Engineer: The target is a response regulator receiver protein from Hyphomicrobiales, possibly a single domain of it: MTAMLSGKRILVAEDNEWIAAGLVDAIIGCDGVALGPAQTTTAALALILELPDGAILDANLLDGPITPVARALCDKSVPLVIFTGLGLPPDLQRLHPDIVVILKPAPYETVIRAIAAHIRER

The starting nanobody is: QVQLQESGGGLVQAGGSLRLSCAVSGSISRILQMGWYRQAPGKQREFVASINSGGITNYRDSVKGRFTISRDNAKNTVYLQMNSLKPEDTAVYYCNARVPRSSNEYVAYAYWGQGTQVTVSS

Co-folded model of the target and the binder:
């Protein structure tokens, strides 16, 4: 693993405990700071107040689609990727068609590399 | 390299019909979602219609019942049948496609065509 994240603060919104743990471990292994994991959109929205540098988001959480979280992050120009087994939720495809999607299952290194690259492009 | 090419635009009288096509070419493994957006001068780009790989469609409310999106997976082509056209449908129409790259099957990017002009005269 490398220092790909260099102290960057990454919001993780994921309701699957195994995937969330894998993402958190990968973030820490790349010298990042994990915010979360959040299992609900309510919890994820609260974590946005901690000023993430980037976000890794599932398409759906326990309390509904990720849409309000993704909108809030986009409004703040925070880089994000959607990590999902399907495509974007319809509302996000409509509002933010350029969001990068990473398909489950995927190596966690692929997910970390994608968000790290997106952060660097800002 | 993924390329999108729209065709079928033009000038039509109100109440008329047009069929837009968008062909996707290049190094592609599959197409996860395809859609149409439009932009009139001085306005923000707006969603028109989308279709995913399972055939699930979504439409902007103002075009429901008048426009039909469909796809031909064998030709990697998406269509937009536009009936009962109104002057407010005048815009440049852009297609997009979400495609995993052949070099990294896990990461799907949105790709855009260059647009085709649709003008509906009163």
């Amino acid at each position: 693993m490398t220092a790909m994240l260099s102290g960057k603060r990454i919001l993780v919104a994921e309701d699957n405990e195994w995937i969330a743990a894998g993402l958190v471990d990968a973030i820490i292994g790349c010298d990042g700071v994990a915010l979360g994991p959040a299992q609900t959109t309510t919890a994820a929205l609260a974590l946005i107040l901690e000023l993430p540098d980037g976000a890794i988001l599932d398409a759906n959480l326990l309390d509904g689609p990720i849409t309000p979280v993704a909108r809030a992050l986009c409004d703040k120009s925070v880089p994000l990727v959607i990590f999902t087994g399907l495509g974007l939720p319809p509302d996000l495809q409509r509002l933010h068609p350029d969001i990068v999607v990473i398909l489950k299952p995927a190596p966690y290194e692929t997910v970390i590399r994608a968000i790290a690259a997106h952060i660097r492009e800002r | 390299q993924v390329q999108l090419q729209e065709s079928g635009g033009g000038l039509v009288q109100a109440g008329g019909s047009l069929r837009l096509s968008c062909a996707v070419s290049g190094s592609i493994s599959r197409i996860l979602q395809m859609g149409w957006y439009r932009q009139a001068p001085g306005k923000q780009r707006e969603f028109v219609a989308s279709i995913n790989s399972g055939g699930i469609t979504n439409y902007r409310d103002s075009v429901k019942g008048r426009f039909t999106i469909s796809r031909d997976n064998a030709k990697n082509t998406v269509y937009l049948q536009m009936n009962s056209l109104k002057p407010e449908d005048t815009a440049v129409y852009y297609c997009n496609a979400r495609v995993p790259r052949s070099s990294n099957e896990y990461v799907a990017y949105a790709y855009w065509g260059q647009g085709t002009q649709v003008t509906v005269s009163s």

Where does it sit?

Analyst: On target strand residues Val100 to Leu103, the neighbouring loops, and helix residues including Gln93 and Arg94. Numbering is sequential along each chain, with no antibody scheme. Every structure and outcome here is computed, not measured.

Engineer: The first step makes two binder replacements, Gln33→Met and Asn58→Trp. What do they disturb?

Analyst: Gln33, in CDR1, rests against target Gly87 and Gln93 and hydrogen-bonds to Leu88's backbone. Asn58, in CDR2, grazes target Pro90. Predicted affinity falls sharply, and no reliable pose emerges. Methionine cannot donate that bond and tryptophan is bulky, so either could be responsible.

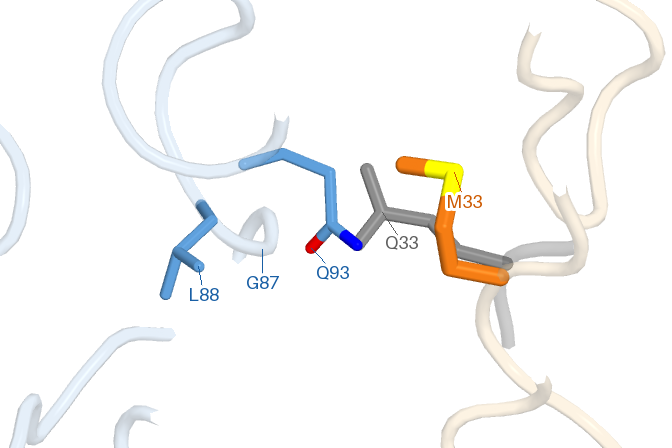
Gln33→Met beside target Gly87, Leu88 and Gln93, with the old side chain gray, the new orange and the target blue. Throughout, dashed lines are the polar contacts of just the one model drawn; some don't hold up in repeat predictions, and the text doesn't count them.

Engineer: What about Val107→His in CDR3?

Analyst: Val107 brushes target Val100, Val101, Ile102 and Thr110. The variant is a far poorer predicted binder, with no dependable placement. This mostly nonpolar patch probably suits valine better than a larger, polar ring.

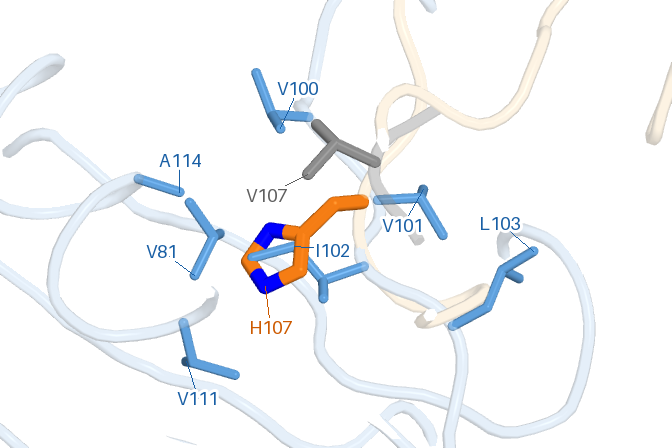
Val107→His overlaid on the parent's pose, near target Val100 to Leu103.

Engineer: And Gln33→Leu, Arg98→Tyr and Asn104→Gly?

Analyst: Besides Gln33's contacts, this involves two CDR3 residues. Arg98 lies against target Leu88 and Val101 and hydrogen-bonds to the backbone of Pro97 and Ile99, while Asn104 skims target Thr110. Predicted affinity falls steeply and the pose becomes uncertain. Lost backbone bonds are a plausible cause.

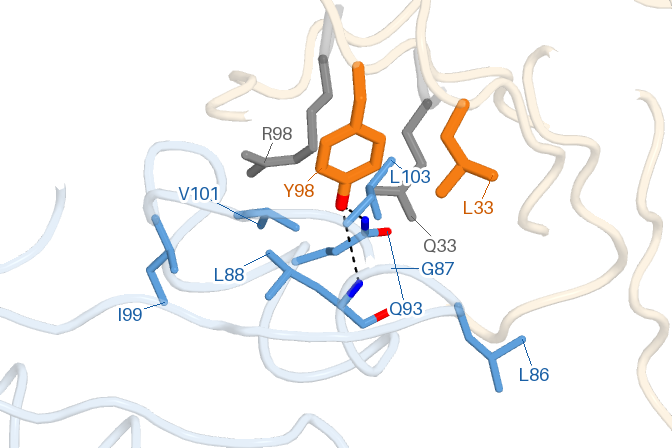
Arg98→Tyr and Gln33→Leu near target Leu88, Gln93, Ile99 and Val101.

Engineer: How does Arg98→Ala with Asn104→Asp fare?

Analyst: It alters the same backbone-bonding arginine and the light touch on target Thr110. This is a much poorer predicted binder, without a convincing pose. Alanine's methyl group cannot make arginine's hydrogen bonds, which I suspect matters most.

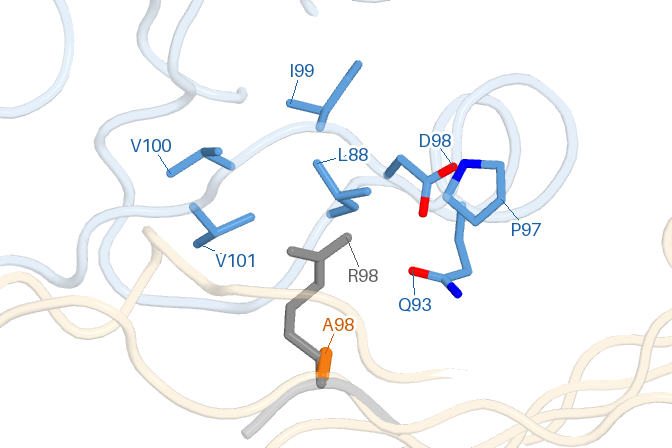
Arg98→Ala overlaid on the parent's pose, near target Leu88, Pro97 and Ile99.

Engineer: Next is Arg30→His with Asn104→Lys.

Analyst: Arg30, in CDR1, only just reaches target Leu103, and Asn104 is similarly marginal at Thr110. Predicted affinity falls a long way, leaving no trustworthy pose. Such faint contacts don't explain it.

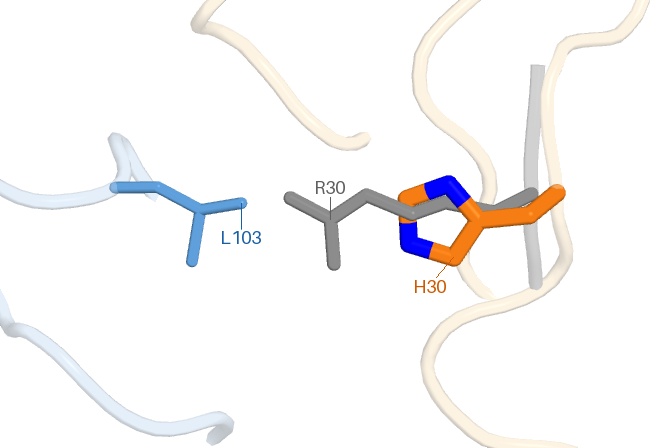
Arg30→His near target Leu103.

Engineer: What happens with Asn58→Ile, Asn96→Leu and Arg98→Phe?

Analyst: Asn58 grazes target Pro90, Asn96 in CDR3 grazes target Gln93 and Pro97, and Arg98 bonds to the target backbone. The result is a far poorer predicted binder with no settled position. All three new side chains are nonpolar, so they may leave the target's polar groups without partners.

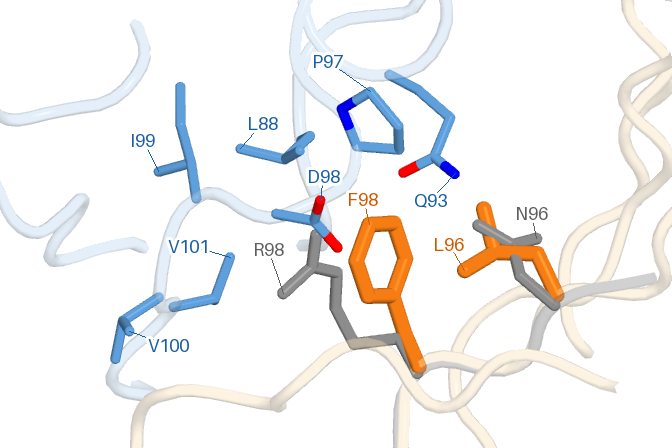
Arg98→Phe and Asn96→Leu overlaid on the parent's pose, near target Gln93, Pro97 and Ile99.

Engineer: And Leu32→Ile, Arg98→Ile and Ala110→Leu?

Analyst: Alongside Arg98's contacts, Leu32 in CDR1 leans on target Leu103, and Ala110 in CDR3 brushes target Pro97 and Asp98. Predicted affinity falls heavily, and the pose is unreliable. Position 98 again loses its hydrogen-bond donors, though the other replacements may contribute.

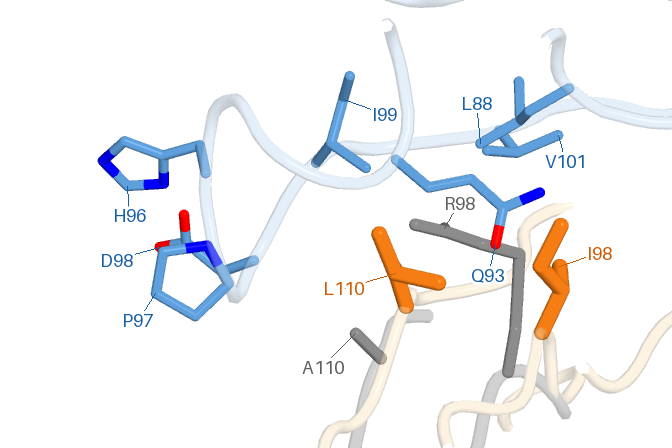
Arg98→Ile and Ala110→Leu near target Pro97, Asp98 and Ile99.

Engineer: What does Tyr106→Glu do alone?

Analyst: Tyr106, in CDR3, pairs its backbone with target Leu103 and covers target Pro105, Ala106, Pro107 and Thr110. The replacement gives a much poorer predicted binder, with no credible pose. Glutamate keeps the backbone groups, so the likely problem is a charge where a ring meets a largely nonpolar surface.

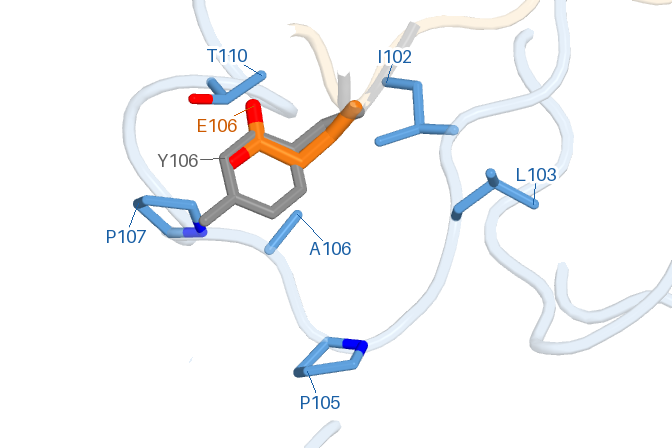
Tyr106→Glu near target Leu103, Pro105, Ala106, Pro107 and Thr110.

Engineer: And Tyr106→Ser with Ala108→Glu and Ala110→Ile?

Analyst: Like Tyr106, Ala108 pairs backbone to backbone with the target strand, at Val101. Ala110 lies near target Pro97 and Asp98. Predicted affinity falls drastically, and placement is doubtful. Losing the ring or putting a charge against the hydrophobic strand could each account for that.

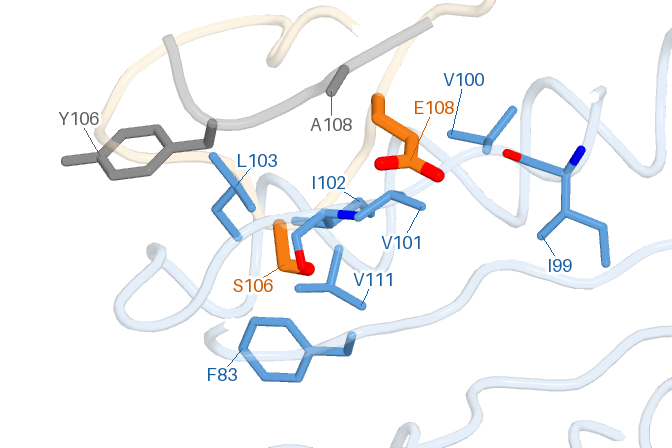
Tyr106→Ser and Ala108→Glu overlaid on the parent's pose, near target Val101 and Leu103.

Engineer: What about Gln33→Ser with Arg98→His?

Analyst: Both old residues bond to the target backbone, Gln33 at Leu88 and Arg98 at Pro97 and Ile99. Predicted affinity rises, and this becomes the parent sequence. Ser33 hydrogen-bonds to target Gln93. His98 keeps both backbone bonds and nestles against target Leu88 and Pro97, while binder Val107 settles onto target Ile102. Compact polar side chains seem to fit here, but neither earns the credit alone.

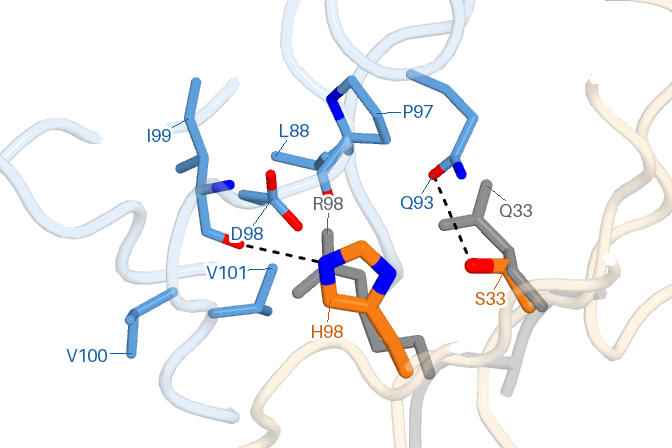
Arg98→His and Gln33→Ser near target Leu88, Gln93, Pro97 and Ile99.

Engineer: From there, Arg30→Ser?

Analyst: Arg30 still just grazes target Leu103. The variant is a better predicted binder and is carried forward. Ser30 makes no lasting contact, but binder His98 now meets target Val101. The benefit may be indirect, through how CDR1 settles.

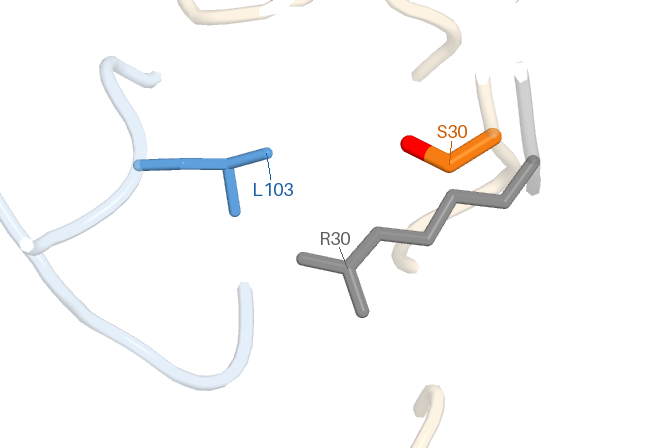
Arg30→Ser near target Leu103.

Engineer: Then Asn58→Asp, Pro100→Leu and Glu105→Pro?

Analyst: Asn58 now rests on target Pro90, while Pro100 and Glu105 in CDR3 skim target Leu103. Predicted affinity rises, so all three enter the parent sequence. Asp58 forms a salt bridge with target Arg94, Leu100 stays marginal, and Pro105 makes no stable contact.

Binder Asn96 gains a hydrogen bond to target Pro97's backbone, and His98 one to target Gln93. His98 loses target Val101, however, and Tyr106 loses target Pro105. The charge pairing is the likeliest contributor, though this step doesn't isolate it.

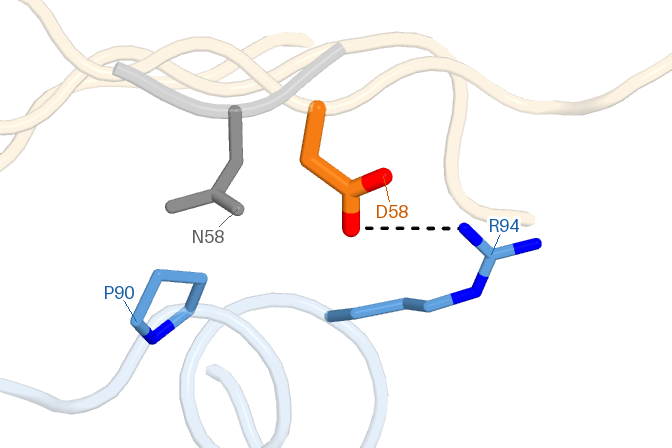
Asn58→Asp near target Pro90 and Arg94.

Engineer: How about Ser33→Leu with Tyr106→Trp?

Analyst: Ser33 bonds to target Gln93, and Tyr106 pairs with target Leu103 while covering Ala106, Pro107 and Thr110. Predicted affinity falls sharply. Trp106 keeps those contacts, but Leu33 merely presses against Gln93. Binder Asn96 loses its bond to target Pro97, and His98 loses target Leu88 and its Gln93 bond. That suggests leucine disrupts the polar network, without clearing tryptophan.

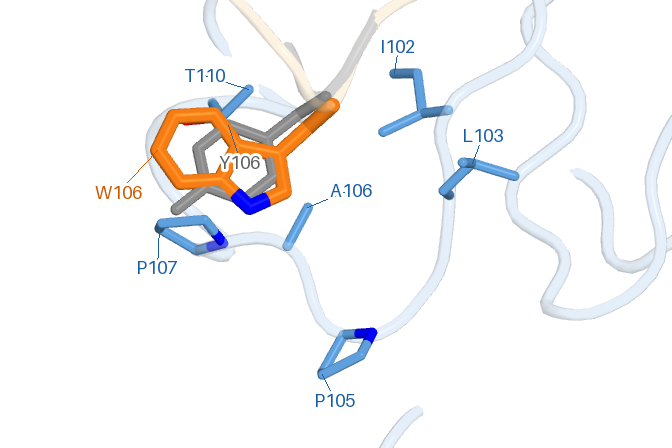
Tyr106→Trp near target Leu103, Ala106, Pro107 and Thr110.

Engineer: And Ser33→Thr with Ser50→Gly?

Analyst: Both serines meet target Gln93, Ser33 by a hydrogen bond and Ser50, in CDR2, by packing. This is a poorer predicted binder. Thr33 only brushes target Leu88 and Gln93, Gly50 hardly reaches Gln93, and binder Asn96 loses its backbone bond. Threonine's methyl group may misalign the hydroxyl, or glycine may leave a gap.

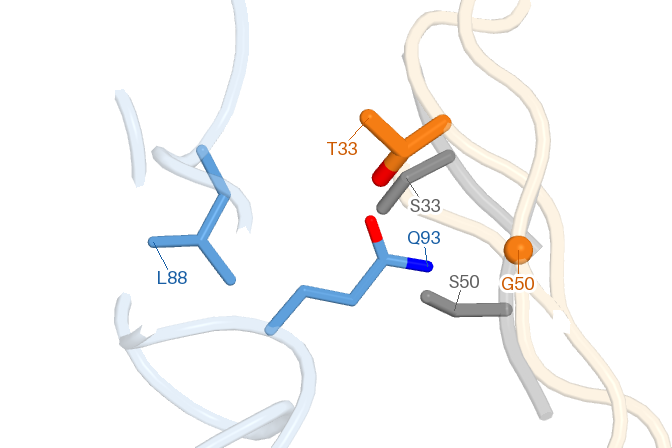
Ser33→Thr and Ser50→Gly near target Leu88 and Gln93.

Engineer: What of Asn52→Asp, His98→Arg and Asn104→Asp?

Analyst: Asn52, in CDR2, has no regular contact, and Asn104 grazes target Thr110. His98 touches target Leu88 and bonds to Gln93 and the Pro97 and Ile99 backbone. Predicted affinity is essentially unchanged, and the parent sequence stays.

Neither aspartate holds a contact. Arg98 keeps all three bonds and reaches target Val101, although binder Leu32 loses Val101, Ser33 its Gln93 bond and Asn96 its Pro97 bond. Either arginine or histidine apparently serves here. Asp104 is tolerated too, which points toward Ala98 in the earlier pairing.

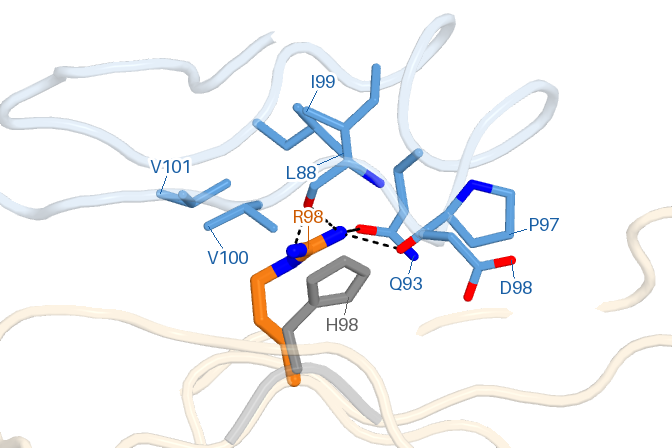
His98→Arg near target Gln93, Pro97, Ile99 and Val101.

Engineer: Which design is best overall?

Analyst: The one carrying Arg30→Ser, Gln33→Ser, Asn58→Asp, Arg98→His, Pro100→Leu and Glu105→Pro. It is a far better predicted binder than the start, with a confidently modelled interface: QVQLQESGGGLVQAGGSLRLSCAVSGSISSILSMGWYRQAPGKQREFVASINSGGITDYRDSVKGRFTISRDNAKNTVYLQMNSLKPEDTAVYYCNAHVLRSSNPYVAYAYWGQGTQVTVSS

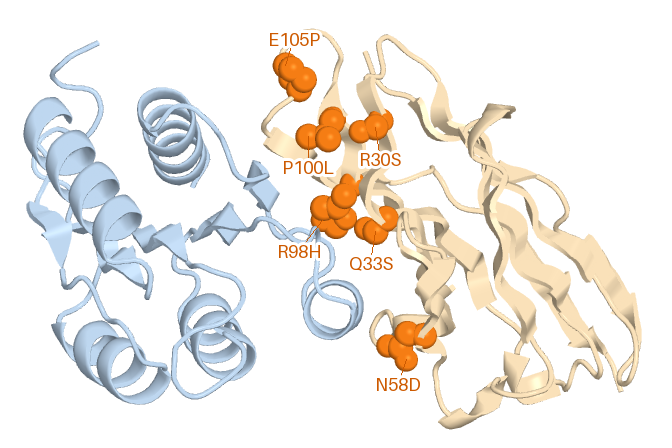
The final complex, with the target pale blue, the binder pale orange and the changed side chains as orange spheres.

Engineer: So what does this target want?

Analyst: The predictions favor a CDR3 that pairs its backbone with target Val101 and Leu103, with an aromatic ring at binder 106, compact valine at 107 and alanine at 108. At binder 98 they favor histidine or arginine, bonding to the backbone of target Pro97 and Ile99. Target Gln93 suits small polar partners such as Ser33, Ser50 and Asn96, and target Arg94 suits an acid at binder 58. Serine is preferred to arginine at binder 30.

The framework contributes too: Tyr37 bonds to target Gln93, Phe47 lies against target Arg94, and Arg45 and Trp112 engage target Asp98.

The predictions disfavor glutamate at binder 106 and histidine at 107. Large nonpolar residues at 33, and alanine, isoleucine, phenylalanine or tyrosine at 98, also look worth avoiding, though that evidence comes only from combined replacements.